# Fitting antibody loops to a bacterial aspartyl protease

This site on a bacterial aspartyl protease mixes acidic side chains with hydrophobic patches and exposed backbone. A binder has to cover the greasy parts while making up for the water it strips from the polar ones. All structures and outcomes described here are computed predictions, and none has been measured.

Target sequence: MDVRGTVSRRDGRGKAIRVRFLVDTGAVYSVLPRRVWHALGLRPERTAEFSLADGSSIGRGVSECRFTLAGMTATSPVVLGEADEGPLLGAVTLETLGLMVNPLNRKVYPMRLTLGALPA

Starting antibody Fv: VH: QVQLVQSGAEVKKPGASVKVSCKASGYTFTSNAIHWVRQAPGQGLEWMGYINANNGKTKYAQNFQDRVTMTRDTSISTAYMELSRLRSDDTAVYYCARLLILSLRYTGFAYWGQGTTVTVSS VL: DIVMSQSPSSLSASVGDRVTITCKSSQSLYHSKYGKDLLAWYQQKPGKSPKLLIYWASSLQSGVPDRFSGSGSGTDFTLTISSLQPEDFATYYCQQQFGPYTFGQGTKLEIK

Predicted complex (target, then binder):
């Protein structure tokens, strides 16, 4: 399933960019494709290692940007994707926006926040 | 646009070593591991190991652990696989390959070099 | 190491036929954190590098015709070509992706 939204710089400079995200509730972090985070002028604020199923890891830059979707806006961490990686909306961004996904109707809607609880 | 381009064919005698190169383009070289897979004539595919291009950490298939060395040079976006103490049954096409990552999870080897034929004969 | 067994080793079929190739692993390929079976299918034509067709047992790789599909779970997997085309002449390999990676021995598909 996918959802439309925009991304913009947290400092408010520049143009917001419309993005069609693939929603992946199995993913922790959202990912921006290289064309998008280059157009926003994002730079890696740190590099993080992400463990993979075979015990190996990959390194990716991490930054932050403002997400706007389903009438909600928040700043969330974002992984700076490689050229061949597409836009993904992960659990951290959904939770930060106060949103959840109904898989039956493919819509996002506000969720009731519970301290210390995260979806599986 | 991701490309992996390998060095040319090699002919070697038993007991020698061979070093195959794999030059990457179209992505940030240090962001992904480079894997090596070989294929003997008329045979299937055999995974040999990988190198993490960022930190140089390697993992080798057990059959190759005492004969293979994988290295990289980040300044020229190139990975290397060296196989020592060659035998005639090391005659094969050697490929470098890279996984496609989706949602920080790997999917499969979506990118392959063109292959390097190594022939070991007396 | 996880052993991958393919069946058949070879087969001949005509253009338009439905073809199935099976792959069995010596242990389950389901990965609970990924929520997927870590099984890929590749096509290889003579003199060429392998081409990824299917990942996560049933996900179609970008640019691959939709006549290719993957199914199965756990230890038993199937690659299906719904209507065989002349360009589908190739050898097909399954591969487990838990690491150390292992491939099936291959299935050579010949077009009559």
């Amino acid at each position: 399933m996918d959802v439309r939204g925009t991304v913009s710089r947290r400092d408010g400079r520049g143009k917001a960019i419309r993005v069609r995200f693939l929603v992946d509730t199995g993913a922790v972090y959202s990912v921006l494709p290289r064309r998008v985070w280059h157009a926003l002028g994002l730079r890696p604020e740190r590099t993080a290692e992400f463990s993979l199923a075979d015990g190996s890891s990959i390194g990716r830059g991490v930054s932050e940007c403002r997400f706007t979707l389903a009438g909600m806006t928040a700043t969330s961490p974002v992984v700076l994707g490689e050229a061949d990686e597409g836009p993904l909306l992960g659990a951290v961004t959904l939770e930060t926006l106060g949103l959840m996904v109904n898989p039956l109707n493919r819509k996002v809607y506000p969720m009731r926040l519970t301290l210390g609880a995260l979806p599986a | 646009q991701v490309q992996l381009v390998q060095s040319g064919a090699e002919v070697k005698k038993p007991g020698a070593s061979v070093k195959v190169s794999c030059k990457a383009s179209g992505y940030t070289f240090t962001s992904n591991a480079i894997h090596w897979v070989r294929q003997a004539p008329g045979q299937g595919l055999e995974w040999m190991g990988y190198i993490n291009a960022n930190n140089g950490k390697t993992k080798y298939a057990q059959n190759f652990q005492d004969r293979v060395t994988m290295t990289r040079d980040t300044s020229i976006s190139t990975a290397y696989m060296e196989l020592s103490r060659l035998r005639s049954d090391d005659t094969a096409v050697y490929y470098c390959a890279r996984l496609l990552i989706l949602s920080l999870r790997y999917t499969g080897f979506a990118y392959w070099g063109q292959g390097t034929t190594v022939t070991v004969s007396s | 190491d996880i052993v991958m067994s393919q069946s058949p080793s070879s087969l001949s079929a005509s253009v338009g036929d439905r073809v199935t190739i099976t792959c069995k692993s010596s242990q389950s390929l389901y990965h609970s954190k990924y929520g997927k079976d870590l099984l890929a299918w590749y096509q290889q034509k003579p003199g060429k590098s392998p081409k990824l067709l299917i990942y996560w047992a049933s996900s179609l790789q970008s640019g691959v015709p939709d006549r290719f599909s993957g199914s199965g779970s756990g230890t038993d997997f199937t690659l299906t070509i719904s209507s065989l085309q002349p360009e589908d002449f190739a050898t097909y390999y399954c591969q487990q992706q838990f690491g150390p990676y292992t491939f099936g021995q291959g299935t050579k598909l010949e077009i009559k």

Binder residues are marked HC (heavy chain) or LC (light chain), and unmarked residues belong to the target. Numbering runs sequentially along each chain, without an antibody scheme. Each step is built on and compared with the reference, the best design so far.

## Step 1: HC S103G

What happens when this CDR-H3 serine loses its side chain? With HC S103G, computed binding goes up, and the variant becomes the reference. The serine hydrogen-bonds to the target's D24 and rests against L88, whereas glycine only grazes A27, V31 and L88. Lost contacts do not explain a gain, but glycine may relieve crowding or let the loop bend more easily.

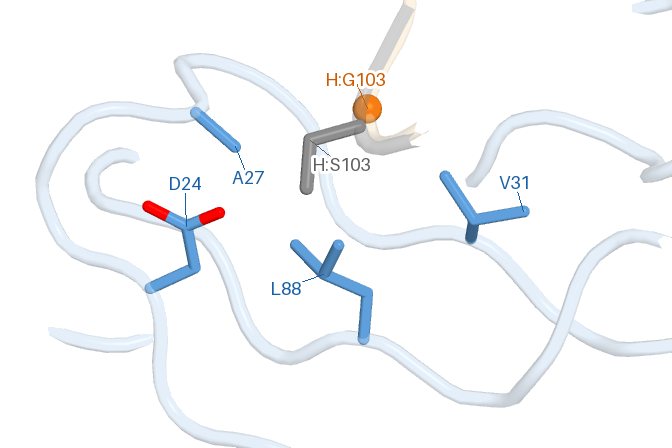
HC S103G near target D24, A27, V31 and L88, with the old side chain gray, the new residue orange and the target blue. Each close-up shows one of several predicted models, with close polar atoms joined by dashes; only those that persist from model to model count as bonds in the text.

## Step 2: HC L104G and HC Y106E

How do glycine and glutamate fare in place of two bulky CDR-H3 residues? HC L104G with HC Y106E raises computed binding, and both are carried forward. Glycine gives up leucine's packing against F50 and V79. Glutamate keeps tyrosine's contact with L52 but hydrogen-bonds to the backbone of A53 instead of D54.

Nearby, HC L100 gains contact with D84, HC I101 with L52 and HC R105 with G26, while HC L102 eases off L88 and LC Y34 leaves A53. The slimmer loop may settle better, though neither mutation can be credited alone.

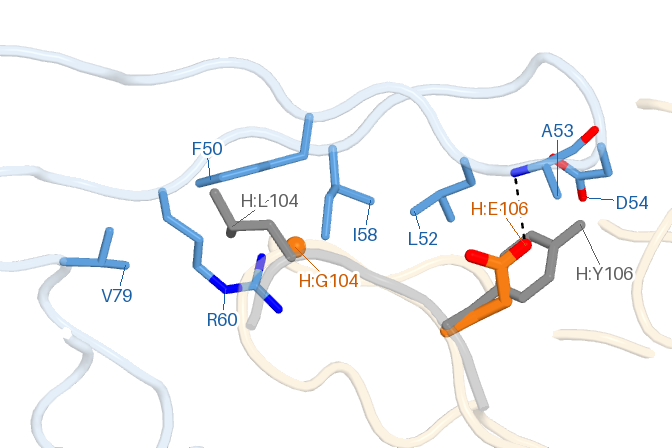
HC L104G and HC Y106E with target F50, L52, A53, D54 and V79.

## Step 3: HC L102I and HC E106F

What follows from pairing HC L102I with HC E106F? Computed binding drops sharply, so the reference stands. Isoleucine lies more fully against L88, and phenylalanine covers L52 and A53. However, the hydrogen bond to the A53 backbone disappears, as do the contacts of HC R105 with A27 and LC F98 with A53. The added hydrophobic contact seems a poor trade for these.

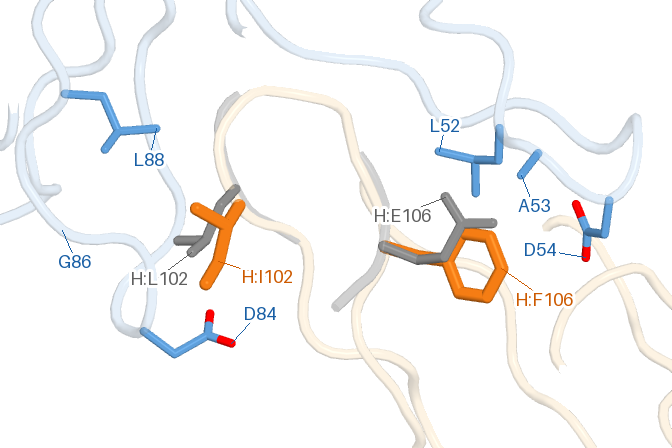
HC L102I and HC E106F beside target L52, A53 and L88.

## Step 4: HC I101S and LC L38Q

Can polar side chains replace two aliphatic ones? HC I101S with LC L38Q lowers computed binding, and neither is kept. Serine hydrogen-bonds to E85 but gives up isoleucine's packing against L52 and I58. LC position 38 only brushes A53 before and after, so the uncovered hydrophobic patch is the likelier cause.

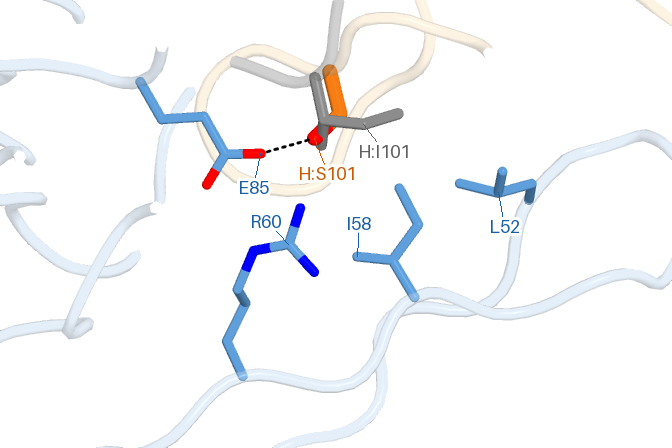
HC I101S among target L52, I58, R60 and E85.

## Step 5: HC G26D and HC I101K

What do two new charges, HC G26D and HC I101K, bring? Computed binding goes far down, and the pair is dropped. In the reference, the glycine backbone hydrogen-bonds to R34 and the isoleucine lies against L52 and I58. The variant cannot be placed reliably on the target, so its contacts offer no explanation.

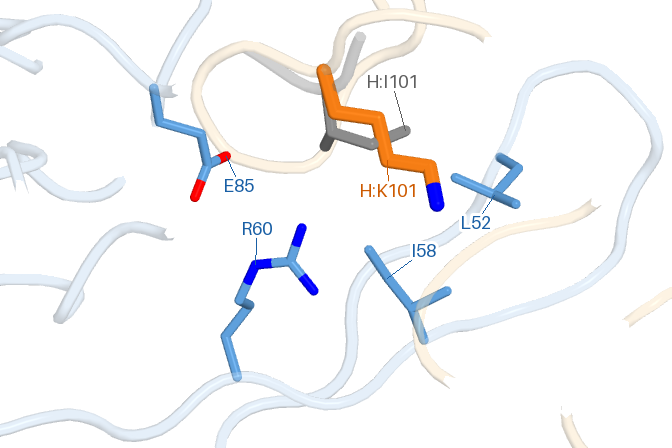
HC I101K with target L52, I58, R60 and E85.

## Step 6: HC R105N

Can a short, neutral amide stand in for arginine? HC R105N sends computed binding steeply down, and arginine stays. It forms a salt bridge with D24 and lies along G26 and A27, while asparagine finds no lasting partner. This lone mutation suggests that charge, reach or both matter greatly here.

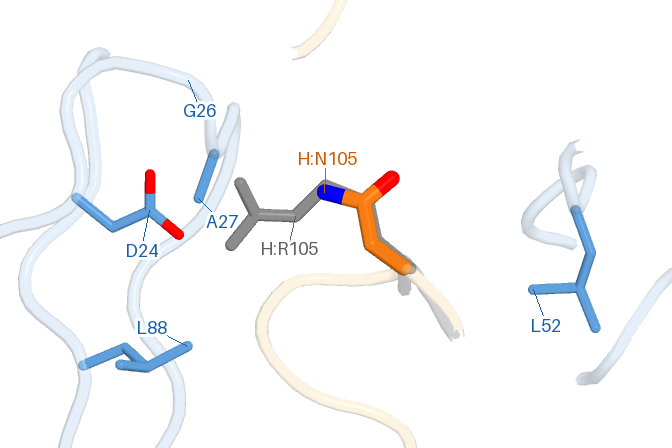
HC R105N near target D24, G26 and A27.

## Step 7: HC I101S, HC E106Y and LC Y101I

How do HC I101S, HC E106Y and LC Y101I behave together? Computed binding falls a long way, leaving the reference in place. Serine again swaps hydrophobic packing for a bond to E85. The new tyrosine touches L52 without bonding to the A53 backbone, and the LC isoleucine touches D54 but cannot hydrogen-bond to it. Any of these losses could contribute.

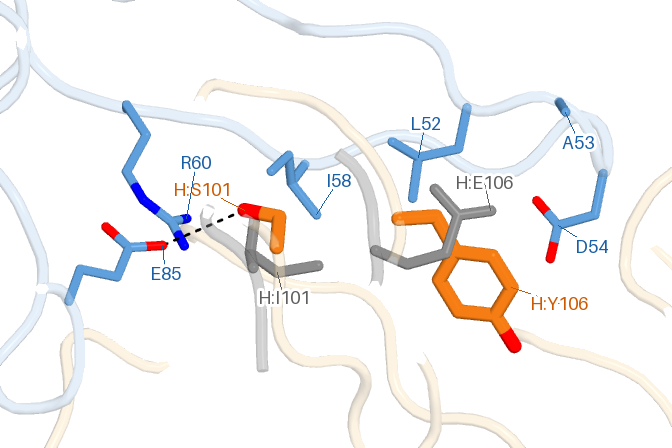
HC I101S and HC E106Y with target L52, A53, I58 and E85.

## Step 8: HC S31Q and HC N32Q

Do longer polar side chains in CDR-H1 make a difference? With HC S31Q and HC N32Q, computed binding is about the same, and neither is adopted. HC position 31 keeps its backbone bond to R60 and trades its E82 contacts for packing against R60, while HC position 32 loses its bond to R60. These changes may offset each other or simply matter little.

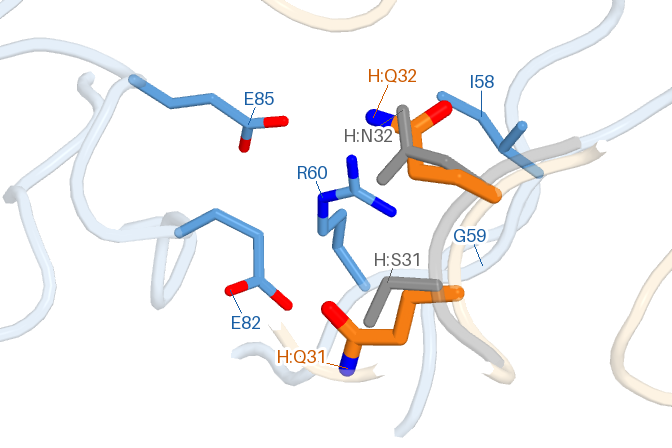
HC S31Q and HC N32Q beside target I58, R60, E82 and E85.

## Step 9: HC T28N and HC I101Y

What is the effect of HC T28N with HC I101Y? Computed binding holds roughly level, so the reference is unchanged. Asparagine keeps the backbone bond to E82 but loses threonine's side-chain bond. Tyrosine covers L52 and I58 as isoleucine does, which suggests that this patch accepts an aromatic ring too.

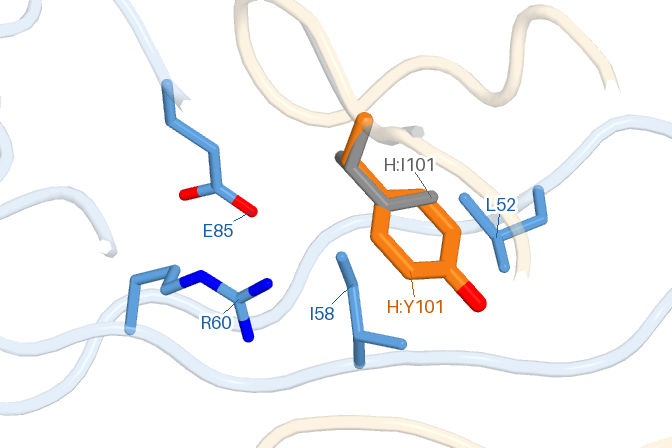
HC I101Y among target L52, I58, R60 and E85.

## Step 10: HC A33N, LC H31E and LC Y101H

Where do HC A33N, LC H31E and LC Y101H take the design? Computed binding goes up, and all three enter the reference. Asparagine hydrogen-bonds to S56, where alanine has no stable contact, and the new histidine preserves tyrosine's bond and packing with D54. Glutamate largely withdraws from A53, while neighbouring LC K33 gains a bond to the S51 backbone. The new polar contacts may outweigh lost packing, including that of HC I101 against L52, but each mutation's share is unknown.

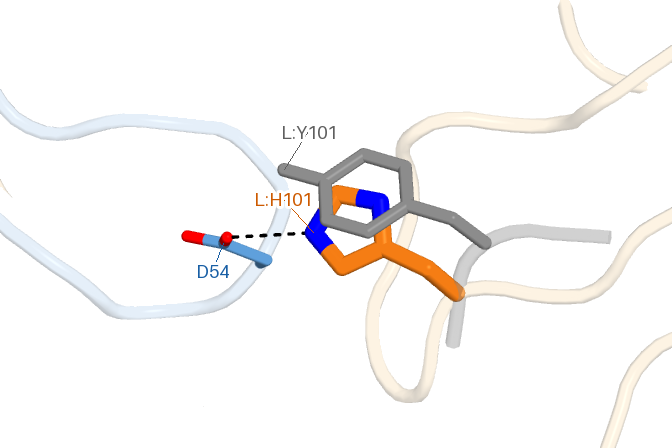
LC Y101H next to target D54.

## Step 11: HC N33D and HC Y50L

How does the site respond to HC N33D and HC Y50L? There is little change in computed binding, and the pair is not kept. Aspartate maintains the hydrogen bond to S56, leucine takes over tyrosine's packing there, and HC K59 gains contact with G55. S56 appears tolerant of different partners that do the same jobs.

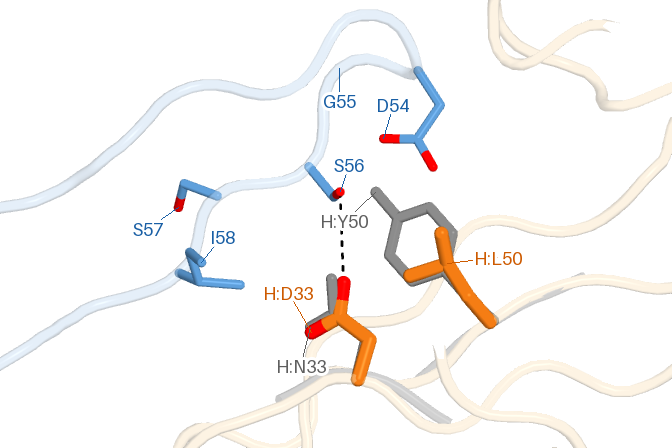
HC N33D and HC Y50L along target G55, S56 and S57.

## Step 12: HC R105K

Is lysine equivalent to arginine here? HC R105K takes computed binding down, so arginine remains. The salt bridge to D24 survives, but packing against G26 and A27 is lost, along with the bond from LC K33 to S51. The drop is milder than with asparagine, suggesting that charge does part of the work and arginine's longer, flat-ended shape adds to it.

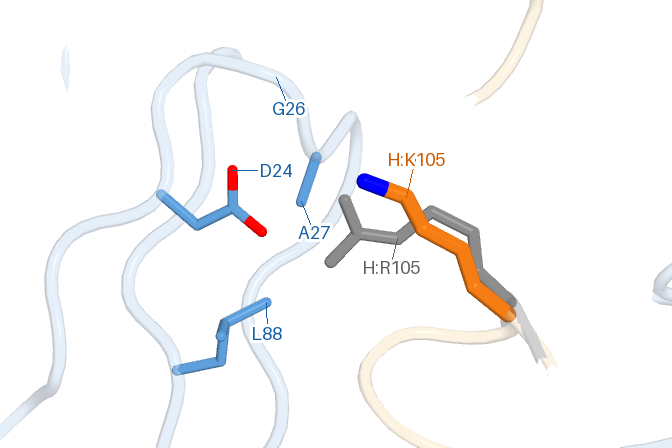
HC R105K near target D24, G26, A27 and L88.

## Step 13: HC E106Y and LC F98Y

What comes of two new tyrosines, HC E106Y and LC F98Y? Computed binding goes down heavily, and both are set aside. The HC tyrosine bonds to D54 and S56 instead of the A53 backbone, and the LC tyrosine loses most of phenylalanine's contact with A53. Hydrogen bonds also vanish between HC N32 and R60, LC K33 and S51, and LC H101 and D54. The new contacts may come at the expense of the wider network.

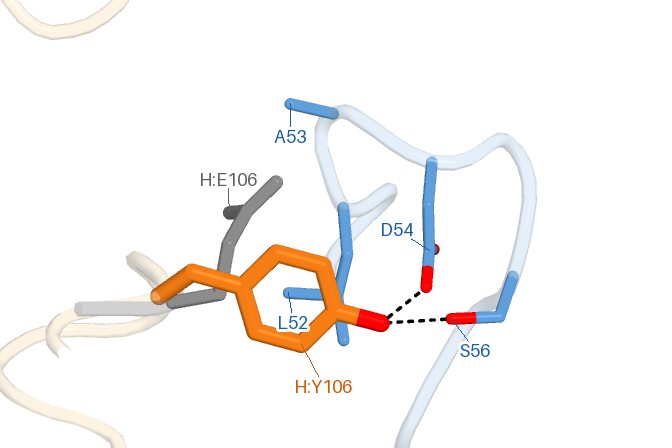
HC E106Y with target L52, A53, D54 and S56.

## Step 14: HC N32S and HC G103F

What if one residue shrinks while another grows? HC N32S with HC G103F brings a large fall in computed binding, and the reference holds. Serine loses the bond to R60. Phenylalanine reaches L22 and L88, but HC R105 slips off A27 and HC R98 ends up near the like-charged R60. Because step 8 loses the same R60 bond with little effect, the bulky ring is the stronger suspect.

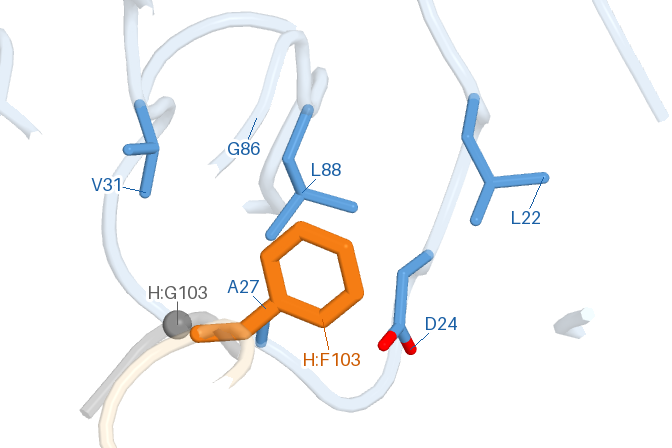
HC G103F among target L22, D24, A27 and L88.

## The resulting design

The best design is that of step 10, with computed binding far above the start. It carries HC A33N, HC S103G, HC L104G, HC Y106E, LC H31E and LC Y101H, and its interface is predicted with confidence.

Final sequence: VH: QVQLVQSGAEVKKPGASVKVSCKASGYTFTSNNIHWVRQAPGQGLEWMGYINANNGKTKYAQNFQDRVTMTRDTSISTAYMELSRLRSDDTAVYYCARLLILGGRETGFAYWGQGTTVTVSS VL: DIVMSQSPSSLSASVGDRVTITCKSSQSLYESKYGKDLLAWYQQKPGKSPKLLIYWASSLQSGVPDRFSGSGSGTDFTLTISSLQPEDFATYYCQQQFGPHTFGQGTKLEIK

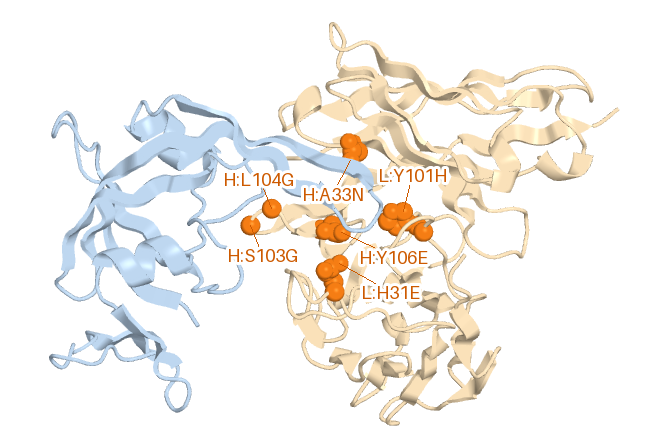
The whole final complex, with the target pale blue, the binder pale orange and side chains that differ from the start as orange spheres.

## What this target wants

The predictions most clearly favor arginine at HC 105, pairing with D24 and lying along G26 and A27, and glycine at HC 103. On the less direct evidence of combined mutations, they favor glycine at HC 104, glutamate at HC 106 for the A53 backbone, and a sizeable hydrophobic side chain at HC 101 against I58.

Around this core, the preferred models have hydrogen-bonding side chains at LC 101 for D54 and at HC 33 for S56. CDR-H1 meets R60 and E82 and tolerates some variation. HC R98 and HC Y111 hold D84, though neither is varied here.

The predictions argue against shortening HC R105, even to lysine. They also disfavor the combinations that put serine or lysine at HC 101, a bulky ring at HC 103, or an aromatic residue at HC 106, even when these add contacts of their own.